Q: What chemical problem does this site on the TfoX/Sxy family protein, a bacterial protein, pose for a binder? The surface is largely greasy, rich in methionine with an exposed phenylalanine, but charged and polar groups are mixed in. Here are the two chains to discuss.
Target sequence: MKKRSRPRRATGDRASPRQRQTGAPRADTLTPRLRSLLSGRHGIEERRMFGGTAFLLNGHMICGVQGDALVLRLGSEGAAAALEQPRTRPMDFTGKPLASMIYVDVAGYRQQADLRGWVEQAVRFARTLPPK
Starting binder, a minibinder of 84 residues: SDEVEAQLSGEEARIYRAFKAELRRRFFALAPGVAPGEAGERMAREVVRQVLAKYSSLLSPRLLMSIVRPTLEEYARLSEERRQ

Predicted complex (target, then binder):
Amino acid sequence: MKKRSRPRRATGDRASPRQRQTGAPRADTLTPRLRSLLSGRHGIEERRMFGGTAFLLNGHMICGVQGDALVLRLGSEGAAAALEQPRTRPMDFTGKPLASMIYVDVAGYRQQADLRGWVEQAVRFARTLPPK
Amino acid sequence: SDEVEAQLSGEEARIYRAFKAELRRRFFALAPGVAPGEAGERMAREVVRQVLAKYSSLLSPRLLMSIVRPTLEEYARLSEERRQ
Repeated sequence: MKKRSRPRRATGDRASPRQRQTGAPRADTLTPRLRSLLSGRHGIEERRMFGGTAFLLNGHMICGVQGDALVLRLGSEGAAAALEQPRTRPMDFTGKPLASMIYVDVAGYRQQADLRGWVEQAVRFARTLPPK
Repeated sequence: SDEVEAQLSGEEARIYRAFKAELRRRFFALAPGVAPGEAGERMAREVVRQVLAKYSSLLSPRLLMSIVRPTLEEYARLSEERRQ
């Protein structure tokens, strides 16, 4: 249960915070941002599936949205390198690694430059794959 | 599954959400990369089997199937679309 309606101070203690993330469902702002970066590119398809949104390039998933997390397909080498950065998490929960894919938390993609960098990395990996 | 989840509380709700998230995550990764047909169905069944093995002692069959059935139905629909 989150505290509500307490006004924030103009500066100083954080705190604006944390409380602005109240009980109302959050609008999905990541999907429109990905669409903005990817729409109009040849071979891009957007699909809703399994509670999230996936973007594909020439039949290969490159990125997507699950909850508020950014999902990226970077390949094994790219994923391993990305996991050295803050705000990234692996996708291996059942003993069989999804070694090519990672999650990025909100703080890791909040800035547009960071989001664009992640997306371009995923596009570069997808272009190494045989066409579908 | 949102209706079922709303009726749960405490540890059971947390486990249910974890099961739902894991199964959906696995299918989110699986579906774009797998050709439709028997091979895809076999992989989908294997994913379900693996996730159920982890959760079958933690949640009732009814709770498990409330996530598995809609997930398999969605997978089947996507597979049919790709066959077209």

A: The binder has to cover oily side chains without stranding the polar groups beside them. On the target's strands, M49, M61, V71 and M101 offer greasy surface, while R47, Q66 and Y103 can form polar contacts. Target F50 sits in a loop, and another loop carries M91, D92, F93 and T94, so an acid lies among hydrophobic neighbors. The starting binder approaches mainly with helices 2 and 4. All structures and binding changes here come from a structure prediction model's assessment, not from lab measurements.

Q: Take the helix 4 mutant E74→H + L78→A. How does it compare with the reference, which is the starting design?

A: It comes out far behind in the prediction, so the reference stands. There, binder E74 lies against target M49 and F50, and its side chain hydrogen-bonds to F50's backbone; binder L78 covers the same two residues. The mutant yields no pose the model trusts, so its new contacts can't be read. The likely trouble is a lost acid, lost greasy bulk, or both.

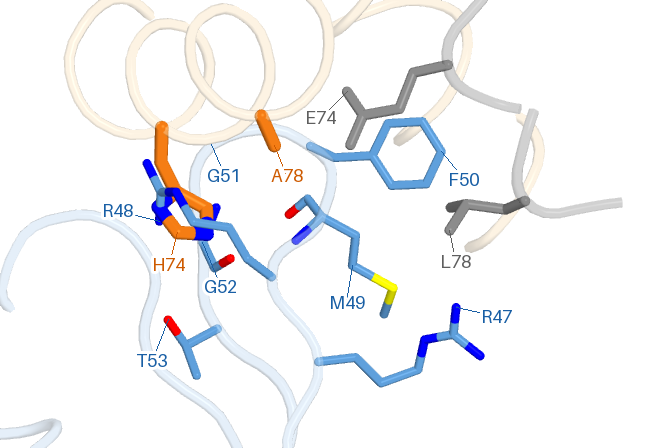
Binder mutations E74→H and L78→A near target M49 and F50, laid onto the earlier design's pose, with old side chains gray, new ones orange and target residues blue. Only one of the repeated predictions is pictured each time, with dashes for its possible hydrogen bonds; a bond that most other predictions lack is treated as absent in the text.

Q: What about F27→D + E81→Q, with the first mutation in helix 2 and the second in helix 4?

A: This mutant is predicted to be severely damaging, and the reference is unchanged. Binder F27 rests on target F50, whereas E81 has no steady target contact. Again no reliable pose emerges. Aspartate would set a negative charge against an aromatic ring, which makes F27→D the likelier culprit, though the two mutations aren't tested apart.

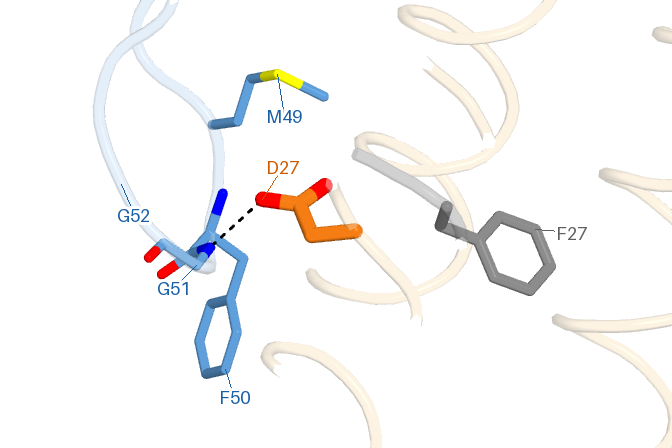
Binder mutation F27→D beside target M49, F50, G51 and G52.

Q: The next mutant is R25→I + E74→V, which places a branched aliphatic side chain on each of helices 2 and 4. What is its outcome?

A: The predicted effect is strongly negative, and the reference stays. Binder R25 lies along target Y103, while E74 has the F50 backbone hydrogen bond and its contacts with M49 and F50. The mutant has no dependable pose to show what replaces them. Both mutations swap a charged side chain for one that can't hydrogen-bond, a plausible reason for the loss, but the pair leaves the blame shared.

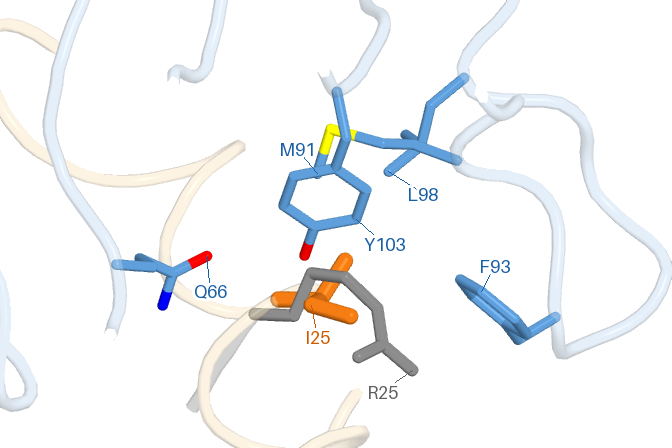
Binder mutation R25→I near target Q66, M91, F93, L98 and Y103, laid onto the earlier design's pose.

Q: And T71→A + E74→P, both in helix 4?

A: That is expected to hurt badly, so nothing is carried forward. Binder T71 touches target F50, and E74 makes the contacts already described. The model can't place the mutant with confidence. Proline commonly disrupts a helix and also removes the acid, so E74→P is a reasonable suspect, but T71→A came with it.

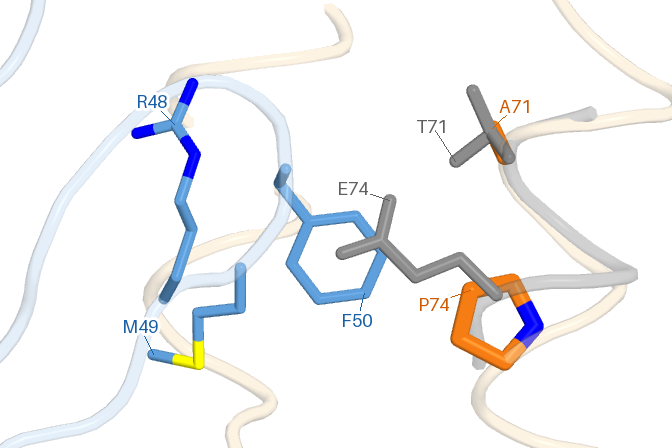
Binder mutations T71→A and E74→P near target R48, M49 and F50, laid onto the earlier design's pose.

Q: How does E74→W + E81→Q fare, again in helix 4?

A: It falls far behind the reference in the prediction. Tryptophan brings plenty of greasy surface to a site beside target M49 and F50, yet no trustworthy pose results. Histidine, valine, proline and tryptophan at position 74 have now all appeared in losing mutants, and none keeps glutamate's acid. That fits a need for the acid, although each came with a partner mutation. E81→Q has itself been in two losing pairs, so it isn't cleared either.

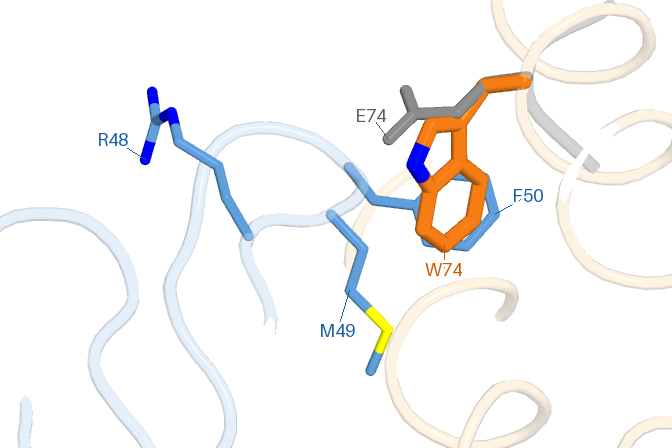
Binder mutation E74→W near target R48, M49 and F50, laid onto the earlier design's pose.

Q: Turn to helix 2 and the mutant R24→Q + A31→Y. Both original residues touch target F50. What changes?

A: This mutant comes out plainly ahead in the prediction, and both mutations are carried into the new reference. Binder Q24 stays against F50, and its backbone now hydrogen-bonds to target Q66. Binder Y31 reaches target M49 and hydrogen-bonds to R47. In exchange, binder F28 loses A54 and P32 loses M49. Tyrosine's larger aromatic surface may be what helps, but the pair doesn't separate it from R24→Q.

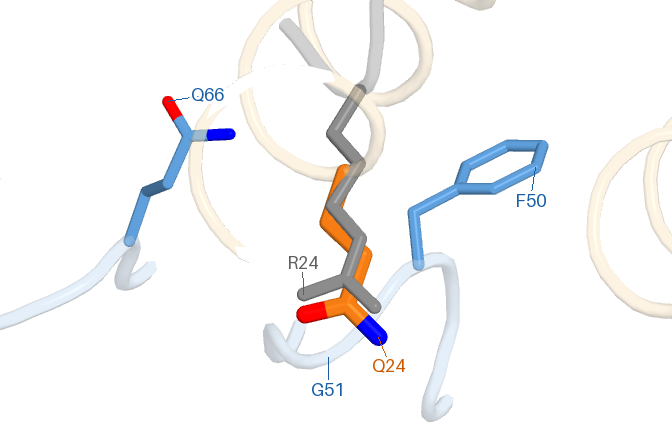
Binder mutation R24→Q near target F50, G51 and Q66.

Q: Starting from that reference, what does A21→R + P32→W do? Both positions are in helix 2; A21 has no steady target contact, and P32 touches target M61 and M101.

A: It is predicted to be highly advantageous, and both mutations join the reference. Binder W32 spreads over target M49, A54, L56, M61 and M101, while R21 merely grazes G23. Binder R25 also gains contact and a hydrogen bond with target Y103, and F28 regains A54. Some polar contacts go: the backbone hydrogen bonds from binder Q24 and R25 to target Q66, and Y31's bond to R47. Broad aromatic cover of a greasy patch is the likely gain, though the two mutations arrive together.

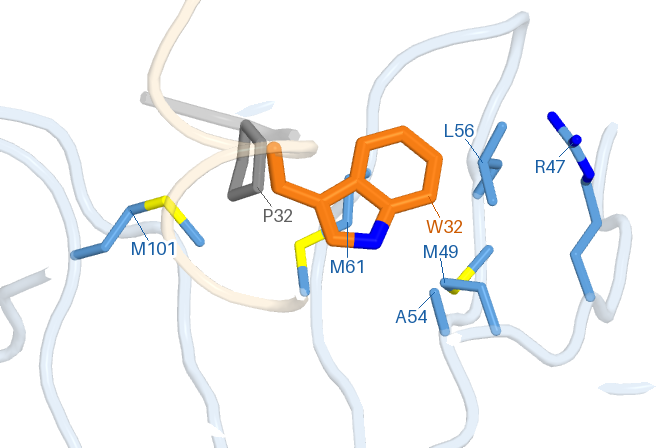
Binder mutation P32→W among target R47, M49, A54, L56, M61 and M101.

Q: Now Q50→M + Y75→R, one in helix 3 and one in helix 4. Does either side chain's chemistry matter here?

A: The mutant is predicted to be tolerated, with no real change, so the reference is kept. Binder Q50 loses its side-chain hydrogen bond to the backbone of target T94, but M50 still touches T94. Binder R75 stays against F50, as Y75 did. Elsewhere, binder F28 gains M91 and Y31 loses M49. That hydrogen bond seems to count for little in the prediction, unless the other mutation offsets its loss.

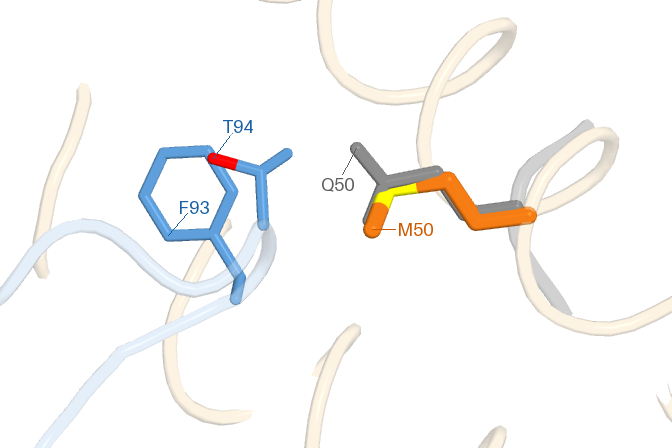
Binder mutation Q50→M beside target F93 and T94.

Q: What if R17→E in helix 2 is joined with Q50→A in helix 3?

A: The prediction barely moves, and the reference stays. Binder R17 has been touching target G23 and hydrogen-bonding to its backbone; E17 makes no steady contact. A50 leaves T94 altogether. Binder F28 does pick up M91. Contacts at both edges disappear without a clear penalty, which suggests that neither is central to the predicted binding.

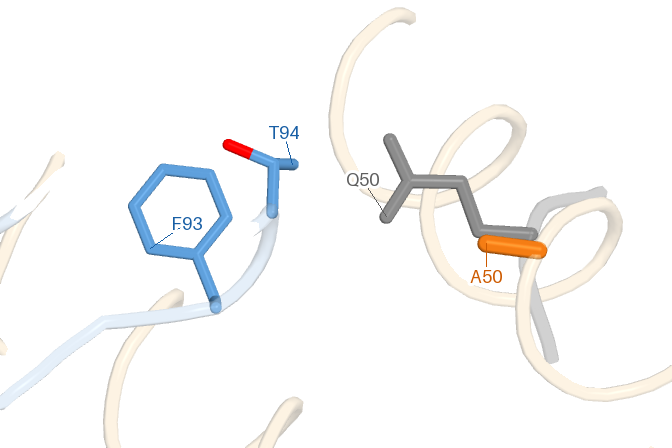
Binder mutation Q50→A beside target F93 and T94.

Q: Back in the middle of helix 2, what is predicted for Y31→M + W32→R?

A: It is expected to hurt severely, and neither mutation is kept. In the reference, binder Y31 lies on target M49 and F50, and W32 covers the greasy group from M49 to M101. The mutant has no confident placement. Arginine would bring a positive charge to that oily patch, so W32→R is the stronger suspect. Methionine at position 31 remains unjudged, since it is tried only here.

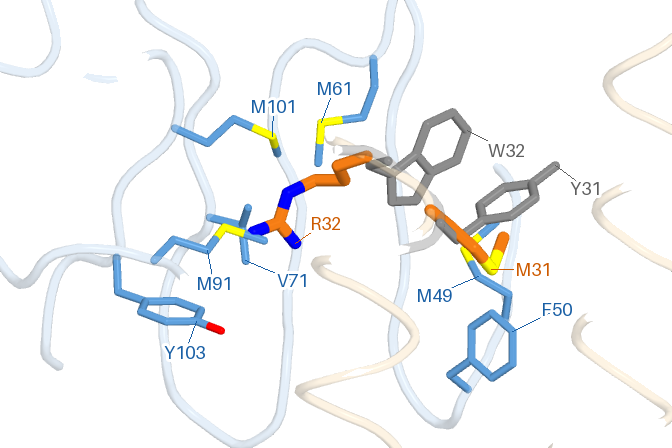
Binder mutations Y31→M and W32→R near target M49, F50, M61, V71, M91, M101 and Y103, laid onto the earlier design's pose.

Q: Consider F28→E + L30→F, also in helix 2. Binder F28 meets target M49, G52, T53, A54, M61, Q66 and V71, and L30 meets F93.

A: The mutant comes out far behind in the prediction, leaving the reference in place. Binder E28 retains Q66 and touches F50, but gives up the rest of F28's contacts. F30 only skims F93. Nearby, binder R25 loses its hydrogen bonds to target Y103 and the D92 backbone, along with its packing against Y103. A charged side chain suits the greasy surroundings of position 28 poorly, a likely but not isolated cause.

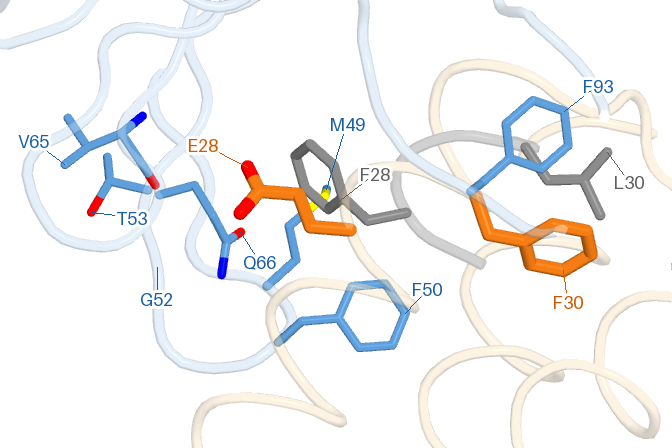
Binder mutations F28→E and L30→F near target M49, F50, G52, T53, V65, Q66 and F93.

Q: Could new hydrogen bonds make up for lost greasy contact? Try R25→Y + F28→D.

A: Not in this prediction: the effect is strongly negative, and the reference remains. Binder D28 hydrogen-bonds to target Q66 and to the backbone of F50, G51 and G52. Binder Y25 hydrogen-bonds to the G67 backbone, and its own backbone bonds to Q66. But R25's salt bridge with target D92 is gone, as is F28's reach to M49, A54, M61 and V71. Binder W32 shifts too, gaining Q66, V71 and M91 but losing L56. Lost charge pairing and lost greasy cover could both contribute.

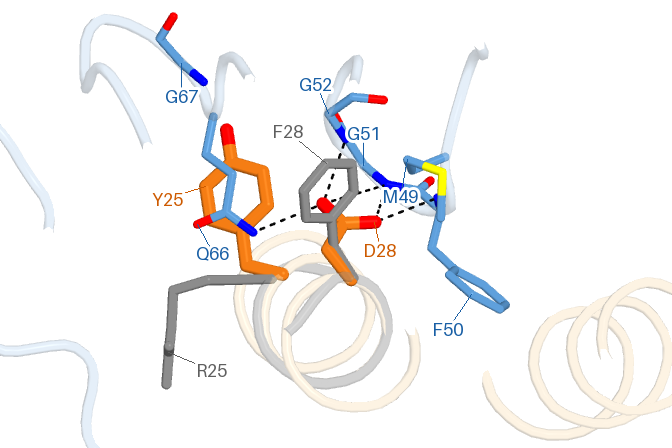
Binder mutations R25→Y and F28→D near target M49, F50, G51, G52, Q66 and G67, with the old binder laid onto the new pose.

Q: What does the prediction say about Q24→E in helix 2 with V47→I in helix 3?

A: It calls the mutant roughly neutral, so the reference isn't replaced. Binder E24 remains against target F50, and I47 remains against F93. Binder F28 trades A54 for M91. Position 24 seems to accept a negative charge, while isoleucine is simply a slightly larger greasy side chain than valine. The preserved contacts fit the flat result.

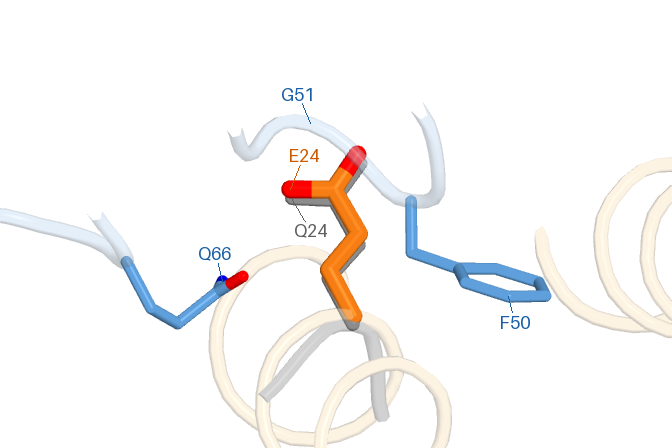
Binder mutation Q24→E near target F50, G51 and Q66.

Q: How about R21→T + G33→Y, toward opposite ends of helix 2? In the reference, R21 only grazes target G23 and G33 only grazes L98.

A: No meaningful change is predicted, and neither mutation is adopted. T21 has no steady target contact. Y33 gains target F93, L98 and M101, but binder W32 gives up M101. The new aromatic contact may partly replace an old one. The result also hints that R21 matters little, although a gain from Y33 could be hiding a cost.

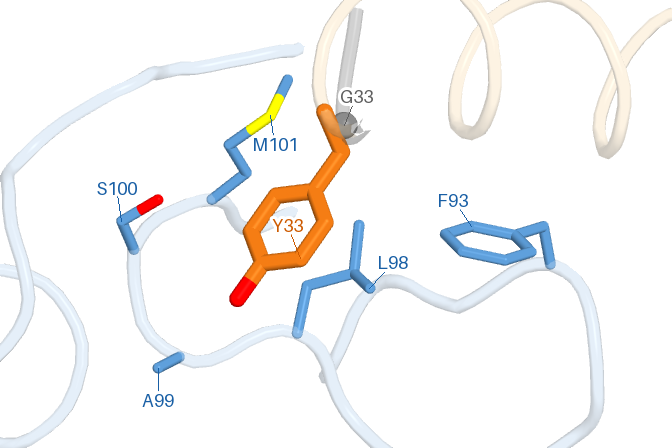
Binder mutation G33→Y near target F93, L98, A99, S100 and M101.

Q: Next comes F27→L + F28→T, at neighboring positions in helix 2.

A: This one is predicted to be very damaging, so the reference holds. Binder L27 keeps its contact with target F50. T28 touches and hydrogen-bonds to Q66 but loses the rest of F28's greasy contacts. Binder R25 loses its salt bridge with D92 and its hydrogen bonds to Y103 and the D92 backbone. Y31 gains M61, and W32 gains C63 and V71, without rescuing the result. Threonine's small, partly polar side chain is the likelier problem, since L27 stays in place.

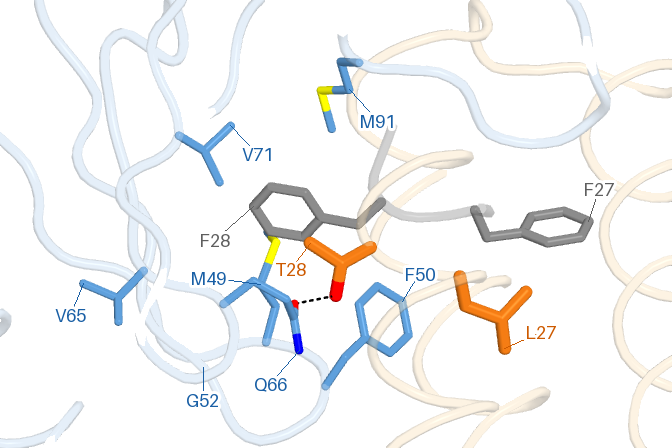
Binder mutations F27→L and F28→T near target M49, F50, G52, V65, Q66, V71 and M91.

Q: Does losing two tyrosine hydroxyls matter? The mutant is Y31→F + Y75→F, in helices 2 and 4.

A: It is predicted to be tolerated, level with the reference, which is retained. Binder F31 keeps target F50 but loses M49; F75 keeps F50, and binder F28 gains contact with it. Both mutations preserve the aromatic ring, which seems to be enough here. Neither hydroxyl looks essential to the predicted binding.

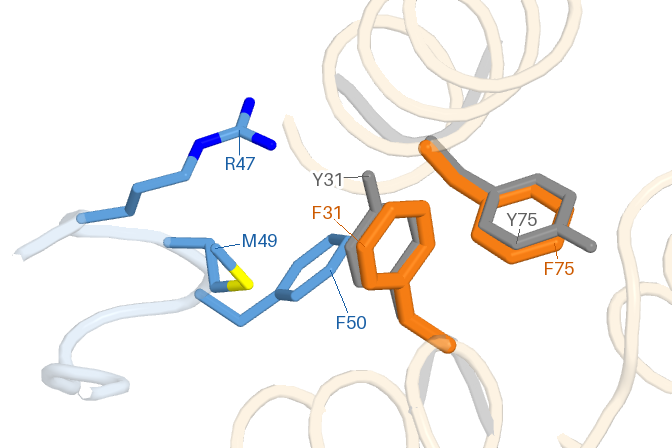
Binder mutations Y31→F and Y75→F near target R47, M49 and F50.

Q: In helix 3, what follows from M43→Q + E46→R?

A: Very little: the mutant matches the reference in the prediction and isn't carried forward. Binder Q43 still touches target F93, and R46 still touches T94, despite a change of polarity at one position and a reversal of charge at the other. Binder F28 loses A54. This edge appears to tolerate varied chemistry, at least in this combination.

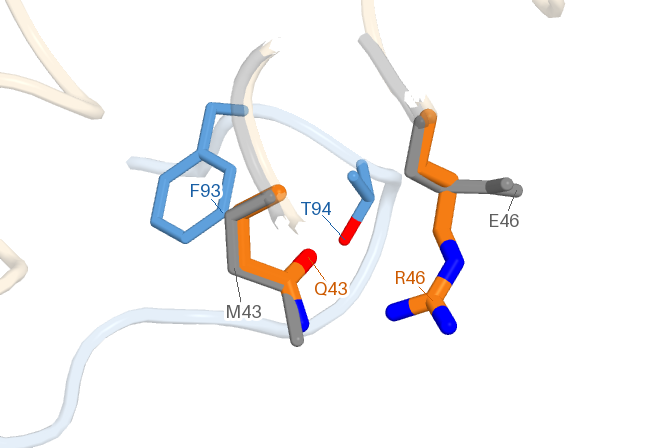
Binder mutations M43→Q and E46→R near target F93 and T94.

Q: And if the same helix becomes greasier, with E46→L + Q50→L?

A: The prediction shows no appreciable difference, and the reference stays as it is. Both leucines still touch target T94, although Q50's hydrogen bond to the T94 backbone is lost. Binder F28 gains M91. Extra greasy surface earns no clear advantage here, perhaps because the contacts with T94 are much the same as before.

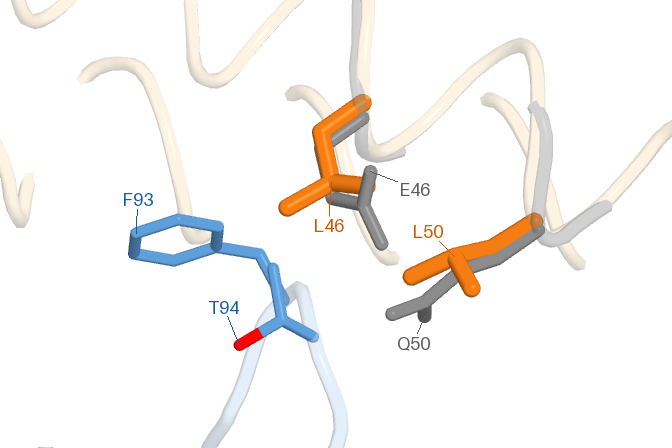
Binder mutations E46→L and Q50→L near target F93 and T94.

Q: Which design stands as the overall best, and what does it contain?

A: It is the reference formed by A21→R + P32→W on top of R24→Q + A31→Y. It is predicted to be far ahead of the starting design, with a confident modelled interface; whether it truly binds is unknown.
Best design: SDEVEAQLSGEEARIYRAFKRELQRRFFALYWGVAPGEAGERMAREVVRQVLAKYSSLLSPRLLMSIVRPTLEEYARLSEERRQ

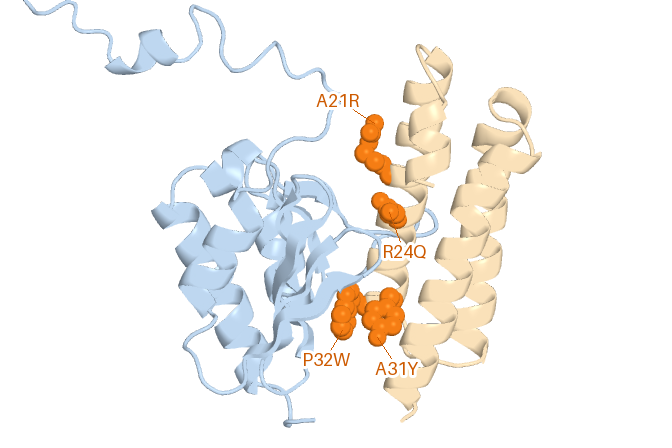
The whole final complex, with the target pale blue, the binder pale orange, and the side chains that differ from the start shown as orange spheres.

Q: So what does this target want from a binder?

A: The predictions favor a greasy, largely aromatic center on helix 2. Position 28 wants phenylalanine: glutamate, aspartate and threonine all sit in heavily losing mutants. Position 32 favors tryptophan over target M49, A54, L56, M61 and M101, and arginine there is best avoided. Position 31 suits an aromatic, with tyrosine and phenylalanine about equal. Position 27 should stay greasy against F50; aspartate looks harmful, while leucine keeps the contact but is never tested alone.

Charge matters at particular points. R25 is worth keeping for its salt bridge with target D92 and its contacts with Y103, though both replacements were tested alongside other changes. On helix 4, E74 looks important beside M49 and F50, since every replacement appears in a losing pair. L78 deserves caution for the same reason, and so does E81, which forms a salt bridge with target R47 in the final model.

The edges are more forgiving. Positions 17, 24, 43, 46, 47, 50 and 75 accept the changes tried with little predicted effect, so they are poor places to seek large gains but useful ones for adjusting other properties. The broader lesson is to protect the greasy center and its few well-placed charges first. New hydrogen bonds did not make up for losing that core in these predictions.